# Sequence changes in a minibinder against dihydroneopterin aldolase

The binder covers an exposed β-strand of dihydroneopterin aldolase, the basic loop leading into it and the start of a nearby helix. A strand of the 65-residue binder pairs with the target's strand, while a binder helix lies alongside.

Target sequence: MKPFDEPFAAIDGPRLRGRGWSVFVDELKVPARVGIHAHEHEAPQPIVIDARLEYRCEPSEQGEWIDYDGYCARIASYLAHKPHTRLLETLVADIAALSFREWPALESLTLSVHKPKIRPGTKRVGVSLDWTRGDYLRWTGAAGQI

Starting binder: SLRIEFPSNPSPEEVERLVARADERLRRFFRENGLSEESLREVLRLAESLARGGPRSSLEVESDN

Computed backbone of the complex, before any changes:
Amino acid sequence: MKPFDEPFAAIDGPRLRGRGWSVFVDELKVPARVGIHAHEHEAPQPIVIDARLEYRCEPSEQGEWIDYDGYCARIASYLAHKPHTRLLETLVADIAALSFREWPALESLTLSVHKPKIRPGTKRVGVSLDWTRGDYLRWTGAAGQI
Amino acid sequence: SLRIEFPSNPSPEEVERLVARADERLRRFFRENGLSEESLREVLRLAESLARGGPRSSLEVESDN
């Protein structure tokens, strides 16, 4: 019986053994073309991205490290060229998929996107996804099964 | 603010319970904070979409208060 409180003990899939690294992205503010309302199709709106990237890299494999500045720049560039996305959860899944696709060492991702609401009373709405690489692979398998 | 968490890979029965609970919590939060019906409809759609998703997720709504 493995201890319930040990790190990674609750993970039912493949376990990472002692070589995990994390990168944190806090309040990355970028424009994005997103939303279902007519006025949202007129121009990009600011969104706020928070992310925790967990990856595996041997110390001598510097080229597989996830670079904070590179990750943020890639997300901003991706969003700048992305066609309008109607649903916020679709946008979040698309960013998660990009992350796993472009950084093979990425093992898990917690990704949050908040969209500010301009209407009185509502400050913002946010979606968070927790994906493992297994989740990403299932997502690509479902999307590619046509 | 209100935060609602959705577990990974819920059964169809669990999805129904998650949607019903989220609906109740969101309507109460919007009513208590005087938030618009249009915003409520958008967030309710989002909650149902997340409840039916595979991976673990969450929704957050923050009022100006």

All structures and all effects on binding are computational predictions, not measurements. Each mutant is built on and compared with the template, the best design up to that point.

## R3N + L59H + E62W + S63Q

Predicted affinity falls sharply with R3N + L59H + E62W + S63Q, and the mutant cannot be placed reliably on the target. In the template, binder E62 forms salt bridges with target K123 and R124, whereas the other three positions only graze the surface. Losing that charge is a plausible cause, though not an isolated one.

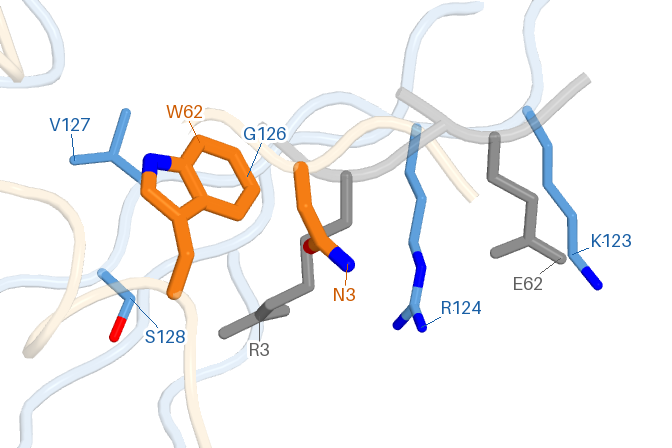
E62W and R3N laid onto the template's pose near target K123, R124 and S128, with old side chains gray, new ones orange and target residues blue. Dashes in these pictures mark polar contacts in a single prediction; the text counts only contacts that most of the models share.

## S36D + P55Q

S36D + P55Q raises predicted affinity and becomes the template. Binder P55 lay against target W131 and D135; glutamine reaches L129, W131 and W139 and hydrogen-bonds to W131, which a proline side chain cannot do. Binder D36 brings a negative charge near target R119, though contact is faint. Either change could contribute.

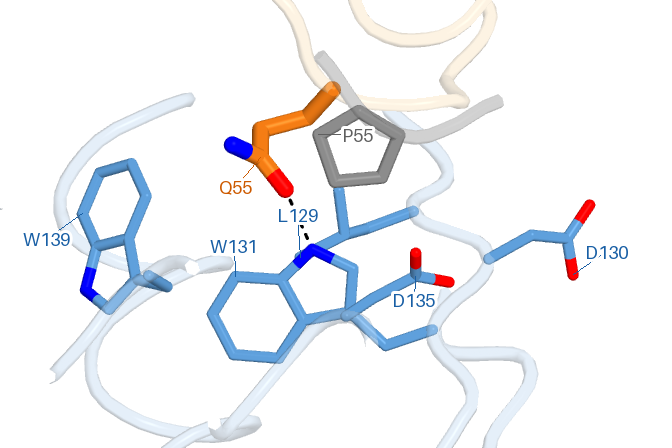
P55Q with target L129, W131, D135 and W139.

## E42A

E42A causes a large fall in predicted affinity. The binder's helix loses its salt bridge to target K115, and alanine makes no lasting contact in its place. The hydrogen bond from binder E60 to target H114 also disappears. This basic patch appears to need an acidic partner.

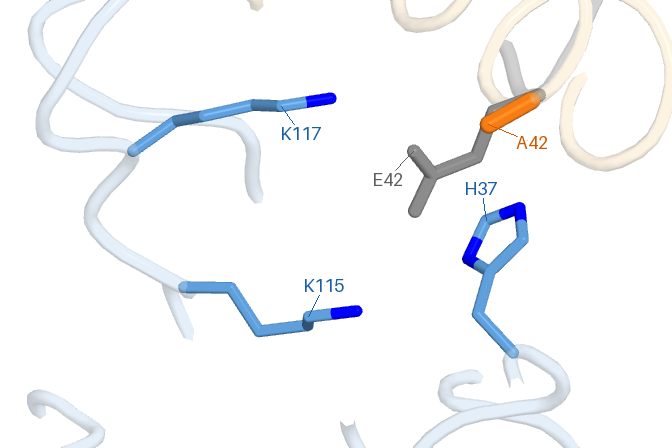
E42A with target H37, K115 and K117.

## S57T + L59V + E60F + D64E

With S57T + L59V + E60F + D64E, predicted affinity rises, and all four are carried forward. Binder F60 keeps the backbone bond to target G126 and trades the hydrogen bond to H114 for packing across S112, H114, G126 and V127. Glycine's lack of a side chain probably leaves room for the ring. The longer binder E64 adds a salt bridge to target K117, while T57 and V59 behave much like their predecessors.

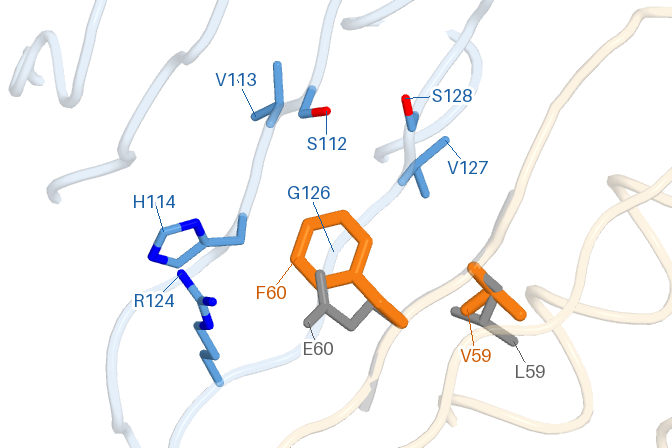
E60F and L59V with target S112, H114, G126 and V127.

## E62K

Predicted affinity drops steeply with E62K. Both salt bridges to target K123 and R124 vanish, leaving this position only a backbone bond to R124, and binder L35 loses its contact with target G121. A lysine facing two positive side chains is probably repelled.

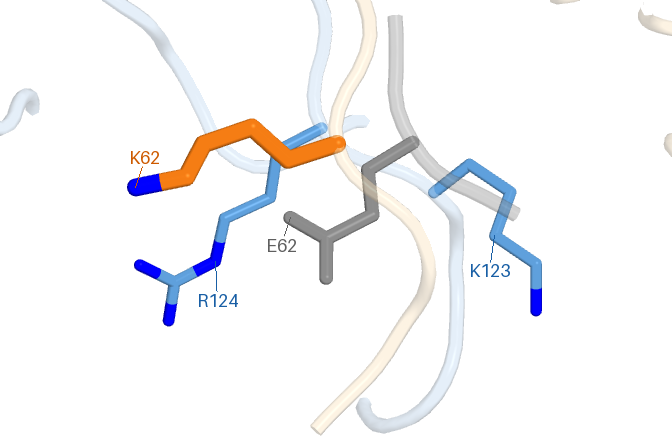
E62K with target K123 and R124.

## Q55H + E64D

Q55H + E64D leaves predicted affinity essentially unchanged, so the template stays. Binder H55 preserves the hydrogen bond to target W131 and also meets L129 and W139. The shorter D64 keeps its backbone bond to target G121 but loses the K117 salt bridge. That bridge seems dispensable, unless the two changes offset each other.

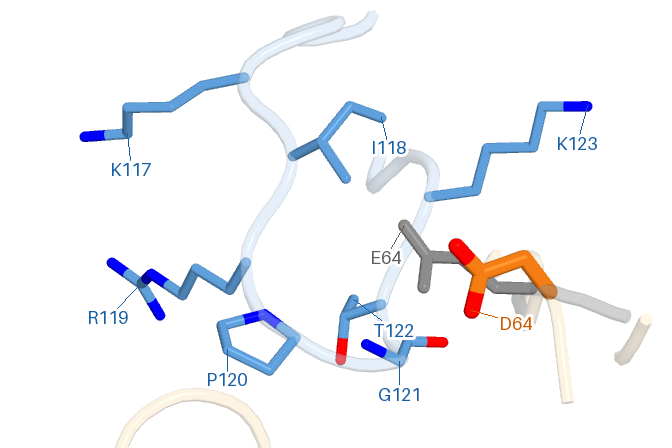
E64D with target K117, G121 and K123.

## S39Y

S39Y makes no clear difference to predicted affinity and is not kept. Serine only brushed target R119 and T122, whereas tyrosine rests against I118, R119, T122 and V125. The added contact brings no evident benefit, and the contacts alone do not say why.

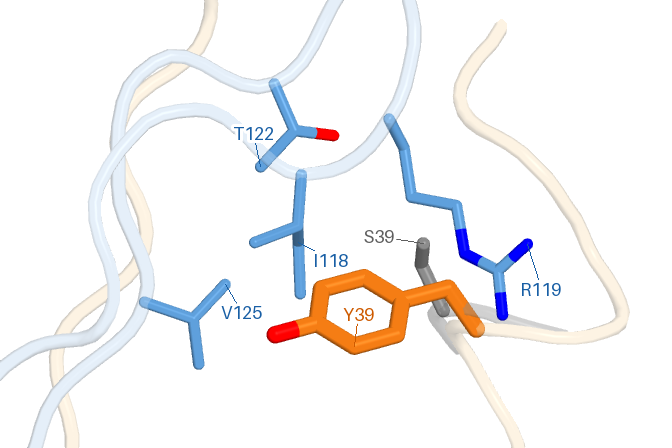
S39Y with target I118, R119, T122 and V125.

## E38R + R45A + Q55H + E62F

A large fall in predicted affinity follows E38R + R45A + Q55H + E62F, with no dependable binding mode. The changes remove the charges that pair binder R45 with target E89 and binder E62 with target K123 and R124. They also put an arginine near target R119. Binder H55, tolerated earlier, is the least likely cause.

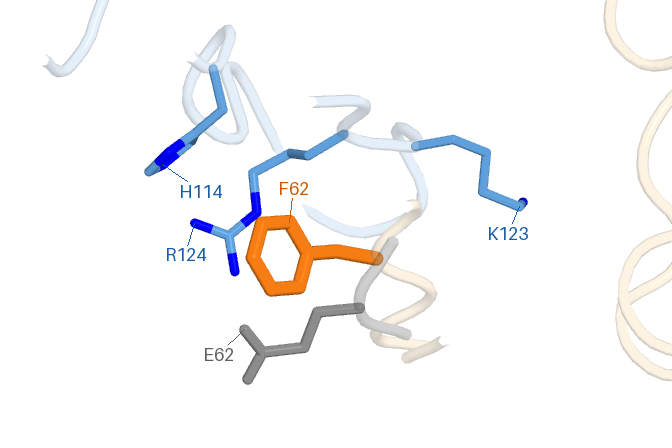
E62F with target H114, K123 and R124.

## D36E + E38L + R45N + Q55F

D36E + E38L + R45N + Q55F lowers predicted affinity greatly. Binder N45 cannot sustain the salt bridge to target E89, and F55 meets target W139 but gives up the hydrogen bond to W131. Binder E36 settles against target P120, while L38 has no stable partner. Binder R56 also loses its backbone pairing with target D130. Scattered new contacts apparently do not offset these polar losses.

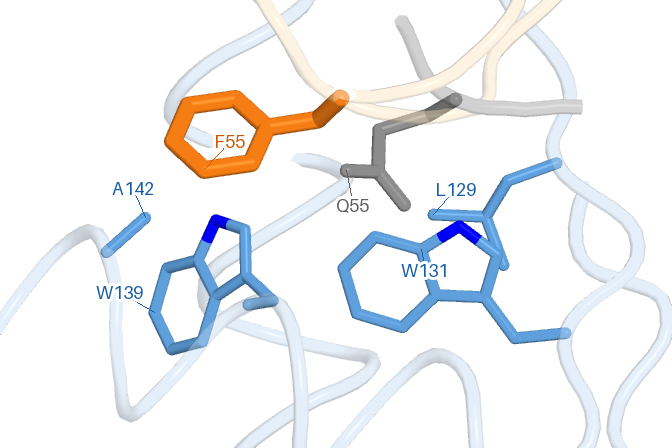
Q55F with target L129, W131 and W139.

## S58G + F60L

For S58G + F60L, predicted affinity falls far below the template's. Backbone bonds to target S128 and G126 survive, but leucine loses the ring's packing across target S112, H114, G126 and V127. Glycine may also make the binder's strand too flexible. Strand pairing alone seems insufficient.

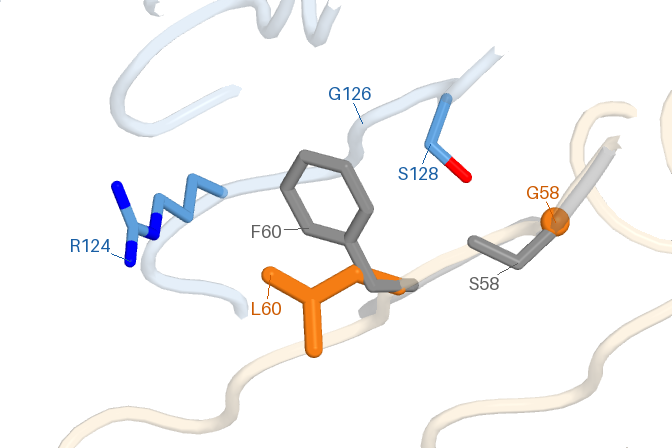
F60L and S58G near target R124, G126 and S128, with the old binder laid onto the new pose.

## D36E + L50Y + F60H + V61R

Predicted affinity falls heavily with D36E + L50Y + F60H + V61R, and the binder's position becomes uncertain. Binder L50, F60 and V61 had provided nonpolar contact along target V125 to V127. Bulkier or more polar replacements may fit this surface poorly, but no single change can be blamed.

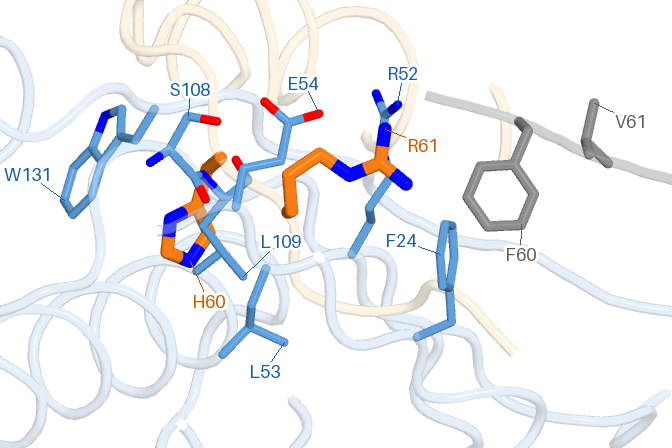
F60H and V61R laid onto the template's pose, with target F24, R52, L53, E54 and W131.

## R45W

R45W brings a steep fall in predicted affinity. Tryptophan finds contacts with target I36, R86 and L87 but forfeits the salt bridge to E89, and binder E42 now sits near the like-charged target E40. Together with the mutants containing R45A and R45N, this suggests that position 45 needs its positive charge.

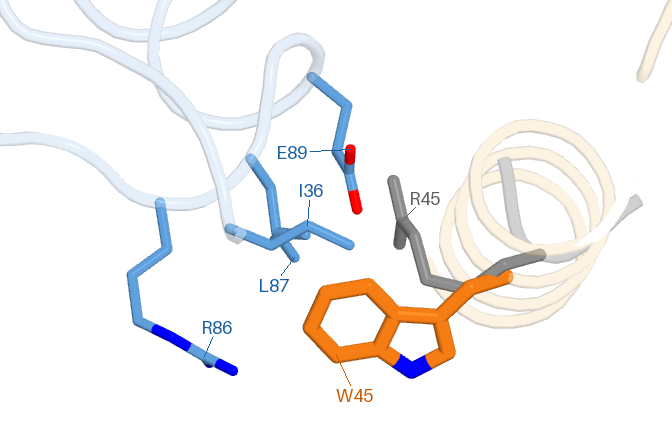
R45W with target I36, R86, L87 and E89.

## S39L

Predicted affinity rises with S39L, which enters the template. Where serine made only glancing contact, leucine nestles against target I118, R119, T122 and V125, and binder E64 gains contact with target T122. Tyrosine reached the same four residues without benefit, so a compact aliphatic side chain may suit this largely nonpolar niche better than a hydroxyl-bearing ring.

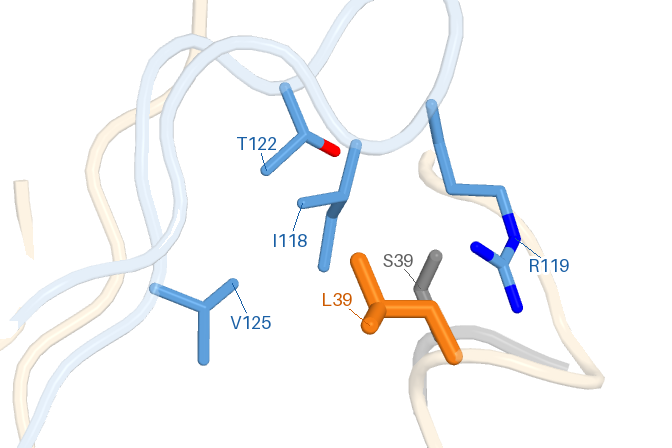
S39L with target I118, R119, T122 and V125.

## L50I + S58Q + F60L + S63I

L50I + S58Q + F60L + S63I reduces predicted affinity sharply. Binder I50 and I63 retain the earlier contacts, and Q58 adds packing against target S128. Leucine at binder position 60 again keeps only the backbone bond, while binder L39 and V43 lose contact with target T122 and V125, respectively. The missing ring is a likely contributor.

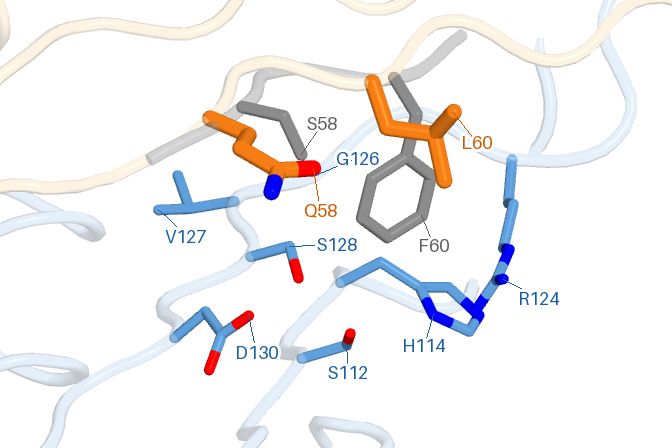
F60L and S58Q with target S112, H114, G126 and S128.

## V61T + E62A

Under V61T + E62A, predicted affinity falls a long way and no reliable complex emerges. Threonine places a hydroxyl where binder V61 met the nonpolar target V125, and alanine cannot form salt bridges with target K123 and R124. Given the result for E62K, the lost charge is the stronger suspect.

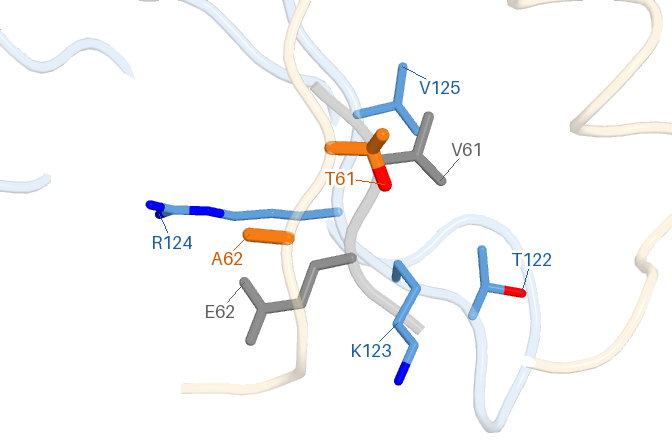
E62A and V61T with target K123, R124 and V125.

## E38V + S49A + F60M + E62M

E38V + S49A + F60M + E62M lowers predicted affinity. Binder V38 gains contact with target R119, but A49 loses the hydrogen bond to target E89, and M60 lacks the ring's packing. Binder M62 forms no salt bridges, yet still lies along target K123 and R124. That retained contact may explain why the fall is milder than in other mutants at position 62.

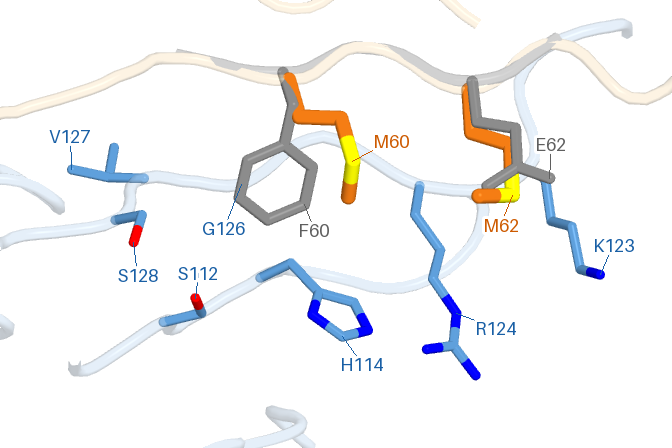
F60M and E62M with target H114, K123, R124 and G126.

## The resulting design

The best design carries S36D + S39L + P55Q + S57T + L59V + E60F + D64E. Its predicted affinity is far above that of the starting binder, and its interface is modelled with confidence.

Final binder: SLRIEFPSNPSPEEVERLVARADERLRRFFRENGLDEELLREVLRLAESLARGGQRTSVFVESEN

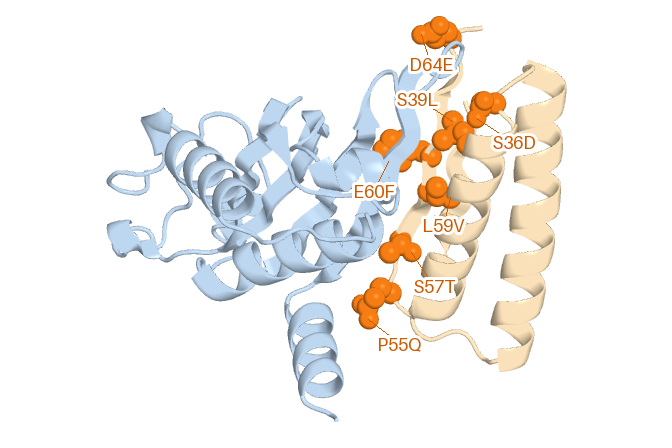
The whole final complex, with the target pale blue, the binder pale orange and side chains that differ from the start as orange spheres.

## What the target wants from a binder

The predictions favor a binder strand whose backbone pairs along the target from G121 to D130, supported by complementary charges. Single changes give the firmest evidence: binder E62 for target K123 and R124, binder R45 for target E89, and binder E42 for the basic patch, where its final partners are target H37 and R119.

They also favor leucine at binder position 39, against target I118 and V125. Phenylalanine at 60 over target G126 and a hydrogen-bonding glutamine or histidine at 55 beside target W131 look favorable, although neither position is changed alone. Nonpolar binder V43, L46, L50 and V61 cover target V125 and V127, and either acidic residue seems acceptable at binder position 64.

The changes to avoid are those that remove or reverse the three key charges, or replace the ring at 60 with a smaller, more flexible or more polar group. Extra bulk alone does not reliably raise predicted affinity, even when it adds contacts.